# Recognition of a gamma-glutamylcyclotransferase family protein by an antibody Fv

A surface that mixes hydrocarbon with charge poses a chemical problem: a partner must cover the nonpolar groups without leaving polar ones stripped of water and unpaired. The site considered here, on a gamma-glutamylcyclotransferase family protein from Calditerrivibrio nitroreducens, is such a surface, built largely from helices and loops. All structures and outcomes below are computed predictions, which real binding may not follow.

Target: MKGALDTVEETKEKIFVYGTLKKGKQFNYLLSKAKFIGDAETVERYSLYFDGIPYLVKSDEVSYVKGEVYDIDSEMLKMIDAFEDHPNYYVREKIKVKLTGGDILSVWAYFFPEKRGKLIETGEY

Starting Fv: VH: QVQLQQSGPEDVKPGASVKISCKASGYNSDMDYYFWNWVKQSPGKGLEWLAHIFSGIKPFYNPSLKSRATLTVDKSSSTVYLELRSLTSEDSSVYYCARDNLKKPEGPENYWGQGTTVTVSS VL: DIVMTQTPSSLPVSLGDQASISCRSSQSLSSYEGVNFLEWYLQKPGQSPKLLIYKASNRFSGVPDRFSGSGSGTDFTLKISRVEAEDLGIYYCFQTVSPPYTFGAGTKLELK

Folding the sequences together gives this model.
């Protein structure tokens, strides 16, 4: 009998982090068990705002946002969803990012529905 | 408002373990969206931040604990625990729990437990 | 670890005096856009610490306006414009930039 244990729970996910979860930032330790894949920037332009923490917003296409990609499992995705208060605060969506080496990946990123605070014109927090 | 109620005083011998509790009650006592901190105060040494835990997962421990501490959360009882092992007289202190929302910038919190005195004596 | 250095360790005052407490950090407490992750606490005898100032200069709800915080980067100051008896106790600065988070050693505000 083919088991339900072949399910999505063991499927690896990729996350793009652009804020307080980045290396050297306040909450990077939450990713200590995750595999770092590399530095990346978004393929499409978005806008990055700052009001105490950064807010990634789709509506203004200002910059290619710079960040980092990690491999995570479903348990870690659940924990990061709680950390981001998804979907009540940030809402995660799949986007394309380009690694420093040129590879393009489909990754989760956390968006805020409205601009908040001051624009980060460079796209880098 | 949230209130944090800690377990009572502990008198123990060197080498023992203690497990201190911190129970959250009142409005908005959900454990998942807050950082739960422990702070030590030794006589004459002021305050030392020990550790925090988020969402019952991913504690961070001050290296000064030398891997002798464990933070856990029981979400069903809204209680955070600090276990300290291999106690010495240097662990004789008052231990505070505190809640904060470091993640969100909307406003700080100022919820502290009343403190738990641990006395380690031979 | 970020080392937090408070001066003075003891500050004797008369009621009505202005008081000033310094806190220096071994590393910048600034984030992007100049937000400083520095807090001030007061601990009165027999009580838990109480938040006075967050983000270096913002008074917490209910804190009297005689308390003010200033500074940025590595240098911070807490001022009390007119000391009252209820202000006596031990003041701590505290950084939340990166764990392990660290307190200063404290400044005891006491009557002459």
């Amino acid at each position: 009998m083919k088991g339900a244990l072949d399910t999505v729970e063991e499927t690896k996910e990729k996350i793009f982090v652009y804020g307080t979860l980045k290396k050297g930032k306040q909450f990077n330790y939450l990713l200590s068990k995750a595999k770092f894949i590399g530095d990346a920037e978004t393929v499409e332009r978005y806008s990055l705002y700052f009001d105490g923490i950064p807010y990634l917003v789709k509506s203004d296409e200002v910059s290619y946002v710079k960040g980092e990609v990690y491999d995570i499992d479903s348990e870690m995705l659940k924990m990061i969803d709680a950390f981001e208060d998804h979907p009540n605060y940030y809402v995660r969506e799949k986007i394309k990012v380009k690694l420093t080496g040129g590879d393009i990946l489909s990754v989760w990123a956390y968006f805020f529905p409205e601009k908040r605070g001051k624009l980060i014109e460079t796209g880098e927090y | 408002q949230v209130q944090l109620q800690q377990s009572g005083p502990e008198d123990v011998k060197p080498g023992a373990s203690v497990k201190i509790s911190c129970k959250a009650s009142g409005y908005n006592s959900d454990m998942d969206y807050y950082f739960w901190n422990w702070v030590k105060q030794s006589p004459g040494k002021g305050l030392e931040w020990l550790a925090h835990i988020f969402s019952g997962i991913k504690p961070f421990y001050n290296p000064s604990l030398k891997s002798r501490a464990t933070l856990t959360v029981d979400k069903s009882s809204s209680t955070v625990y600090l276990e300290l092992r291999s106690l010495t007289s240097e662990d004789s202190s008052v231990y505070y729990c505190a809640r904060d929302n470091l993640k969100k910038p909307e406003g700080p919190e100022n919820y502290w437990g009343q403190g738990t005195t641990v006395t380690v004596s031979s | 670890d970020i080392v937090m250095t408070q001066t003075p360790s003891s500050l004797p005052v008369s009621l009505g005096d202005q008081a000033s407490i310094s806190c220096r950090s071994s590393q910048s407490l600034s984030s992007y856009e100049g937000v400083n992750f520095l807090e001030w606490y007061l601990q009165k005898p027999g009580q838990s610490p109480k938040l006075l100032i967050y983000k270096a200069s913002n008074r917490f709800s209910g804190v009297p306006d005689r308390f003010s915080g200033s500074g940025s980067g590595t240098d911070f100051t807490l001022k009390i414009s007119r000391v009252e008896a209820e202000d006596l106790g031990i003041y701590y600065c505290f950084q939340t930039v990166s764990p392990p988070y660290t307190f200063g050693a404290g400044t005891k505000l006491e009557l002459k």

Numbering runs sequentially along each chain. Antibody residues are marked VH or VL, and unmarked residues belong to the target. Each design is made from and compared with the baseline, the best design so far.

1. VH P105S gives a large predicted loss. The proline in CDR-H3 rests against I53, whereas the serine variant cannot be placed reliably on the target. The cause is therefore unclear, and the starting Fv remains the baseline.

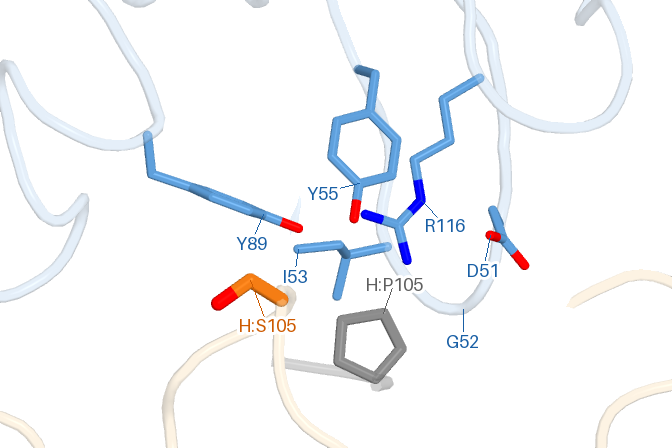
VH P105S near target I53 and Y89, with the variant laid onto the earlier pose; the old side chain is gray, the new one orange and the target blue. These views use one predicted model apiece and draw its polar contacts as dashes; some don't hold up in repeat predictions, and the text doesn't count them.

2. VL Y101K leaves predicted affinity about level. The CDR-L3 tyrosine only grazes F27, and lysine finds no lasting partner, so little seems to be at stake here. Elsewhere, VH F60 leaves Y29, while VH I57 reaches E75 and VH K103 bonds to the F83 backbone. The change is not kept.

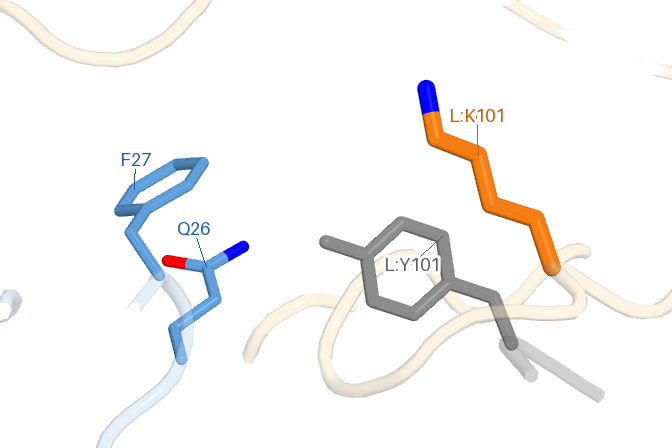
VL Y101K beside target Q26 and F27.

3. VH S55R is expected to be a much weaker binder. The CDR-H2 serine lies just within reach of A82, and with arginine no dependable complex emerges. A long cation may be unwelcome near K78 and M79, but no contacts are available to support that inference. Serine stays.

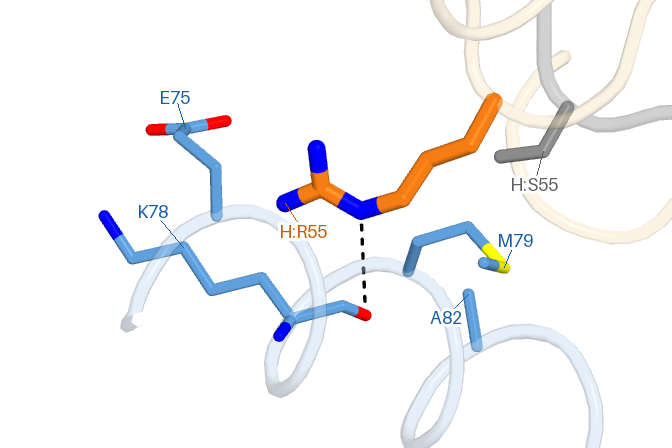
VH S55R near target K78, M79 and A82.

4. VH K58F is expected to enhance affinity. The CDR-H2 lysine merely brushes K33, a like charge, while phenylalanine settles among L30, M76, M79, I80 and F83. Covering this nonpolar helical patch plausibly outweighs the loss of packing between VH K104 and Y89. This design becomes the baseline.

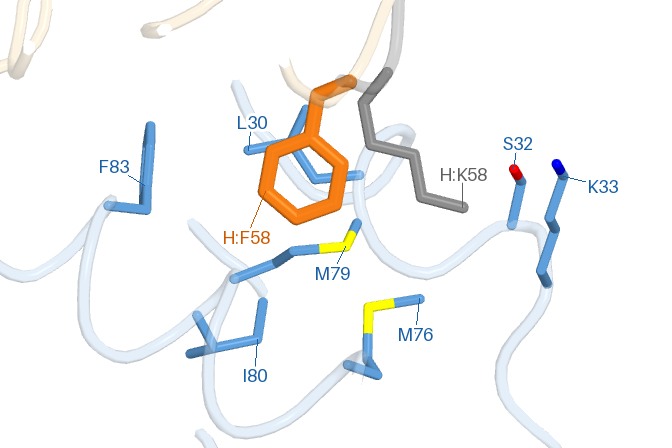
VH K58F with target L30, K33, M76, M79, I80 and F83.

5. VH Y33L + VL S31E + VL P99V brings a predicted gain. In CDR-L1, a serine that scarcely meets Y125 gives way to a glutamate that lies against K25, Q26 and Y125. It hydrogen-bonds to Y125 and the Q26 backbone, and through its own backbone to K25. VH position 33 shifts from D85 to A82, a natural partner for leucine, and VL V99 retains the proline's contact with Y29. Nearby, VH F54 and VH S55 take over M79 from VH I57, and VH F58 releases L30 and I80. The polar network is an attractive explanation, but the credit cannot be divided. All three changes are carried forward.

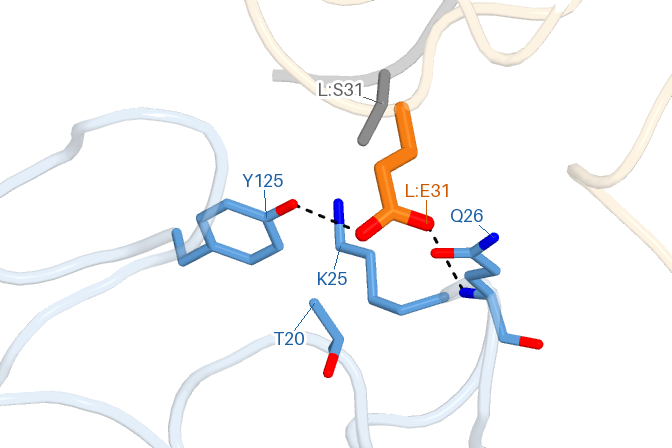
VL S31E with target K25, Q26 and Y125.

6. For VH F35L + VH F58L + VL Y101K, the predicted loss is large. VH F35 in CDR-H1 packs against F27 and F83, but leucine gives up both and hardly reaches Y29. VH L58 keeps M79 and trades E75 and M76 for L30, while VL K101 again has no steady partner. Since that lysine is neutral in design 2, suspicion falls on the leucines, especially the broken aromatic cluster at VH 35, though neither is tested alone. The baseline stands.

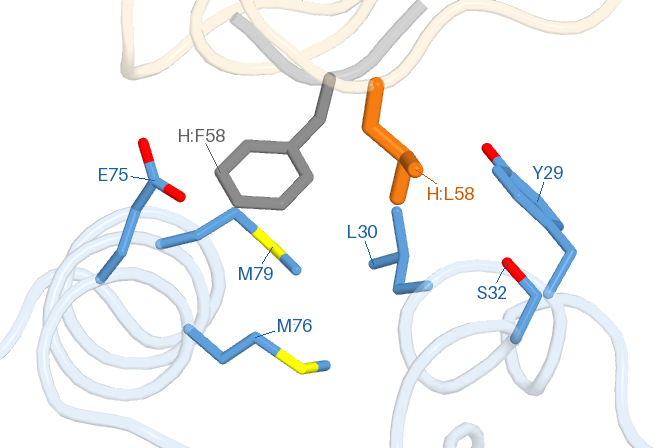
VH F58L near target L30, E75, M76 and M79.

7. VH S55W + VL E31Y + VL F37N is expected to reduce affinity. Tryptophan extends the serine's M79 contact to K78 and A82, but VL Y31 loses the hydrogen bonds to K25 and Y125, and VL N37 nearly lets go of Q26, which the phenylalanine covers. Added packing on the helix apparently fails to offset a looser hold on the loop. None of the changes is kept.

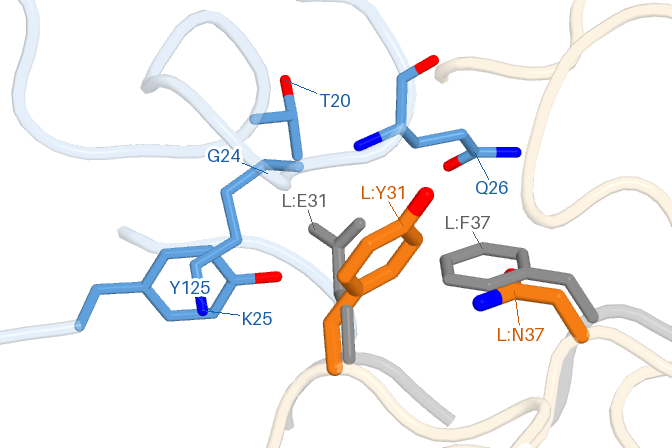
VL E31Y and VL F37N beside target K25, Q26 and Y125.

8. With VL Y32F, predicted affinity is essentially unchanged. Both rings lie against F50, I120 and Y125, which suggests that this CDR-L1 position works through its aromatic surface and has little need of the hydroxyl. The baseline retains tyrosine.

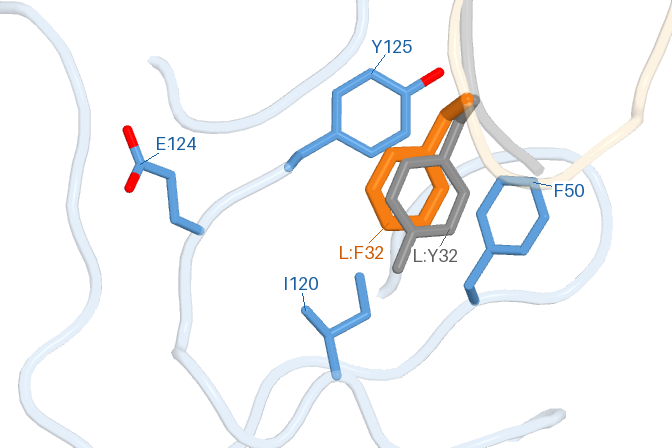
VL Y32F among target F50, I120 and Y125.

9. VH E106D makes little predicted difference. The CDR-H3 glutamate forms a salt bridge with R116, which the shorter aspartate does not sustain. The pair may contribute little overall, as is common when water competes for both charges. Glutamate stays.

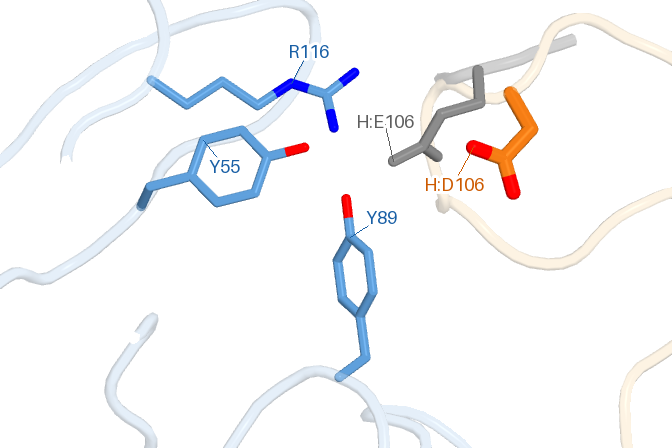
VH E106D near target Y89 and R116.

10. VH P105G is expected to bind about as well as the baseline. Glycine gives up the I53 contact but hydrogen-bonds through its backbone to Y89. VH K104 gains Y90, while VH K103 loses I53, F83 and its salt bridge with E84. Proline is thus not indispensable. Glycine may permit a compensating loop shape that serine does not, although design 1 starts from a different baseline. The change is not adopted.

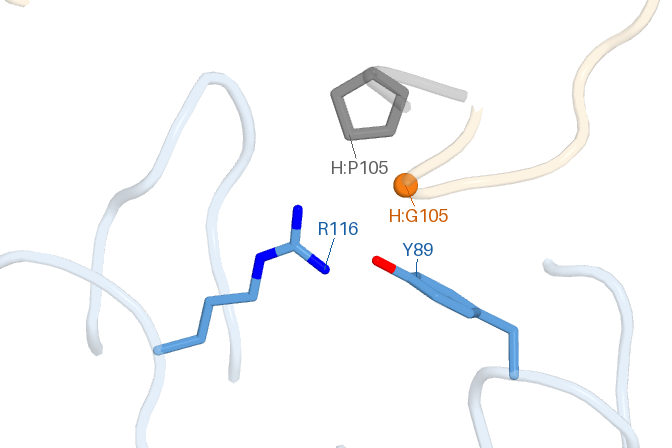
VH P105G near target Y89 and R116, with the old binder laid onto the new pose.

11. VH F60Y produces no clear predicted gain or loss. Either ring at this CDR-H2 position packs against Y29, and the added hydroxyl finds no target partner. Phenylalanine is retained.

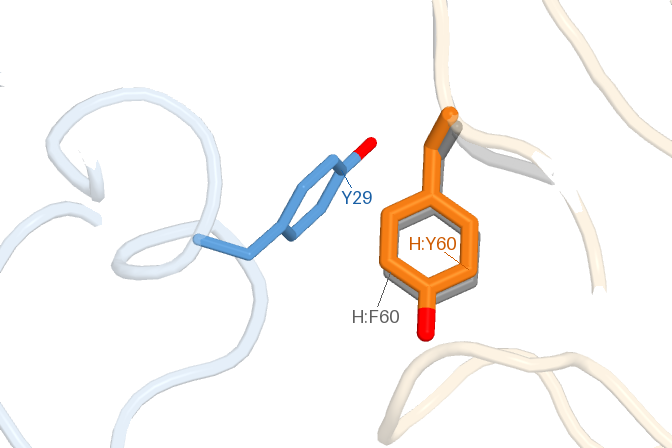
VH F60Y against target Y29.

12. Predicted affinity also holds steady with VH F58M. Methionine keeps M79 and exchanges E75 and M76 for L30, while VH I57 regains M79. The patch appears to ask for nonpolar bulk, aromatic or not. Leucine makes the same contacts in design 6, which points further toward VH F35L as the cause of that loss. The baseline is unchanged.

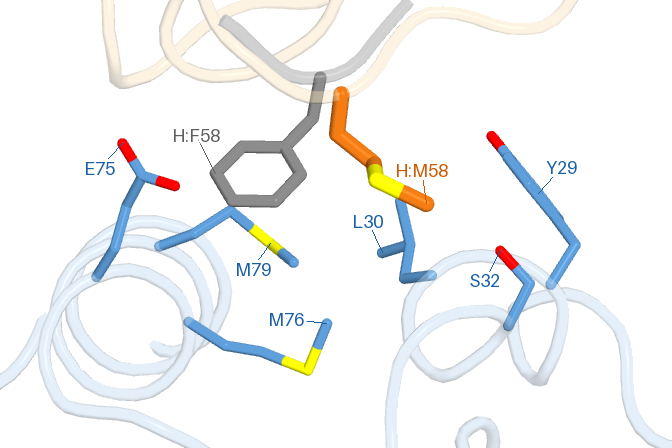
VH F58M near target L30, E75, M76 and M79.

13. VL F37L is expected to be a stronger binder. Leucine in CDR-L1 packs on Q26 as phenylalanine does, and VL T96 gains a further hydrogen bond to that glutamine, although VL E31 no longer packs against Y125. The smaller side chain may let Q26 sit better while still covering it, which asparagine scarcely does in design 7. This becomes the baseline.

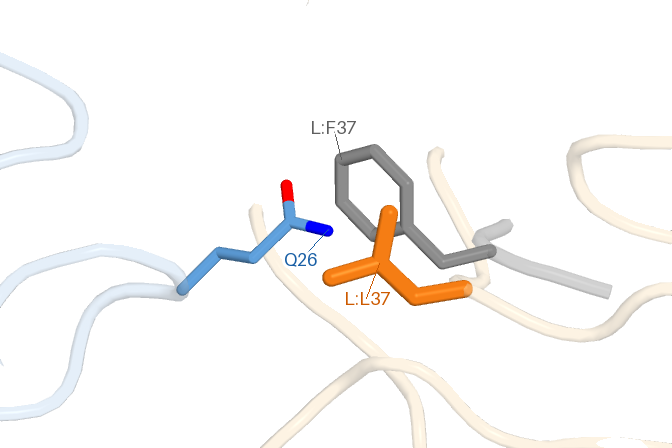
VL F37L against target Q26.

14. VH D32Y + VH F60P + VH L102H leads to a predicted loss. VH 32 only skims A82 with either residue, and VH 102 has no steady target contact before or after. Proline at VH 60 keeps Y29 but loses L30, and VH F58 shifts from E75 to K33. Poorer coverage or an altered CDR-H2 backbone could be responsible, as could indirect effects of the other changes. All are discarded.

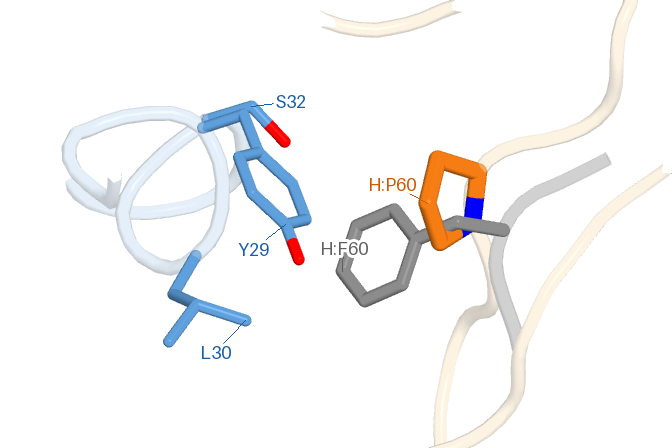
VH F60P near target Y29 and L30.

15. VL E31W is expected to reduce affinity sharply. Tryptophan lies against G24, K25 and Q26 and still hydrogen-bonds to Y125, but the bonds to K25 and the Q26 backbone disappear. VL T96 also loses its added bond to Q26, and VH F60 leaves L30. Together with design 7, this suggests that a bulky ring is a poor substitute for glutamate at this polar loop. The baseline keeps glutamate.

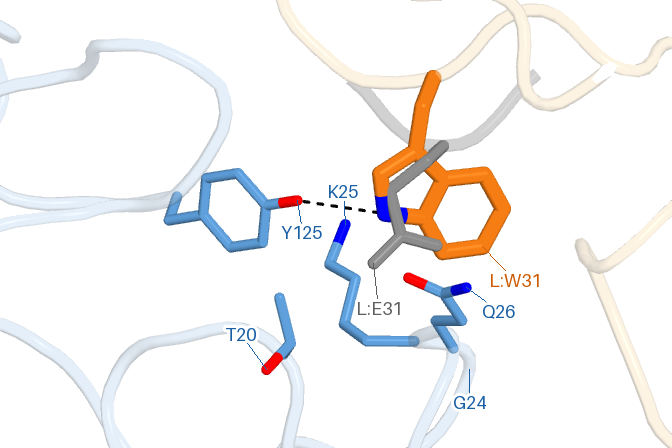
VL E31W with target G24, K25, Q26 and Y125.

16. A large predicted loss accompanies VH D32K + VL Y32D + VL V35N. VL D32 abandons F50 and I120 and only grazes K25 and Y125, while VL N35 loses the valine's contact with F50. VH K32 forfeits a marginal approach to A82, and neighbouring VH residues lose packing on M79 and A82. Placing polar groups opposite the nonpolar F50 patch is the likeliest cause, though no change is isolated. The baseline stands.

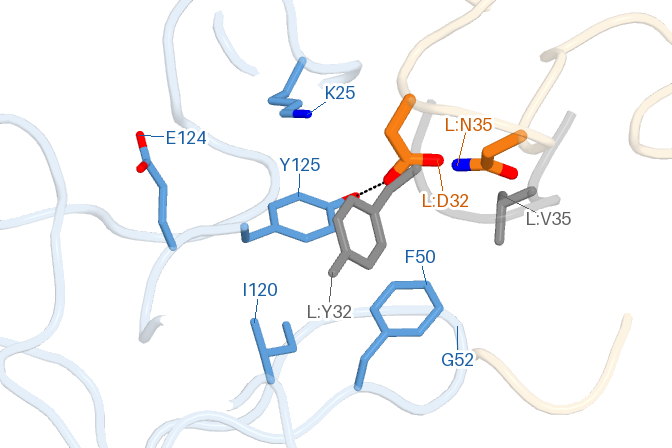
VL Y32D and VL V35N near target F50, I120 and Y125.

The best overall is design 13, which carries VH Y33L + VH K58F + VL S31E + VL F37L + VL P99V. Its interface is modelled with confidence, and it is expected to be a much stronger binder than the starting Fv.

Final Fv: VH: QVQLQQSGPEDVKPGASVKISCKASGYNSDMDLYFWNWVKQSPGKGLEWLAHIFSGIFPFYNPSLKSRATLTVDKSSSTVYLELRSLTSEDSSVYYCARDNLKKPEGPENYWGQGTTVTVSS VL: DIVMTQTPSSLPVSLGDQASISCRSSQSLSEYEGVNLLEWYLQKPGQSPKLLIYKASNRFSGVPDRFSGSGSGTDFTLKISRVEAEDLGIYYCFQTVSVPYTFGAGTKLELK

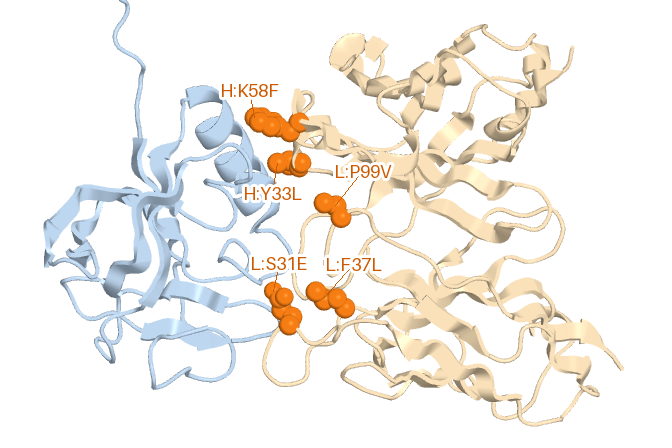
The final complex, with the target pale blue, the Fv pale orange and side chains that differ from the start as orange spheres.

The predictions favor nonpolar cover for the target's helices: phenylalanine or methionine at VH 58 over M79, a ring at VH 60 against Y29, and probably phenylalanine at VH 35 against F27 and F83. The F50 patch appears to want an aromatic residue at VL 32, supported by valine at VL 35. At the K25–Q26 loop they favor hydrogen bonding from glutamate at VL 31 and from VL T96, with leucine alongside at VL 37. The salt bridges to R116 and E84 seem more negotiable. They argue against tryptophan at VL 31, arginine at VH 55, serine at VH 105 and, less certainly, small polar residues facing F50.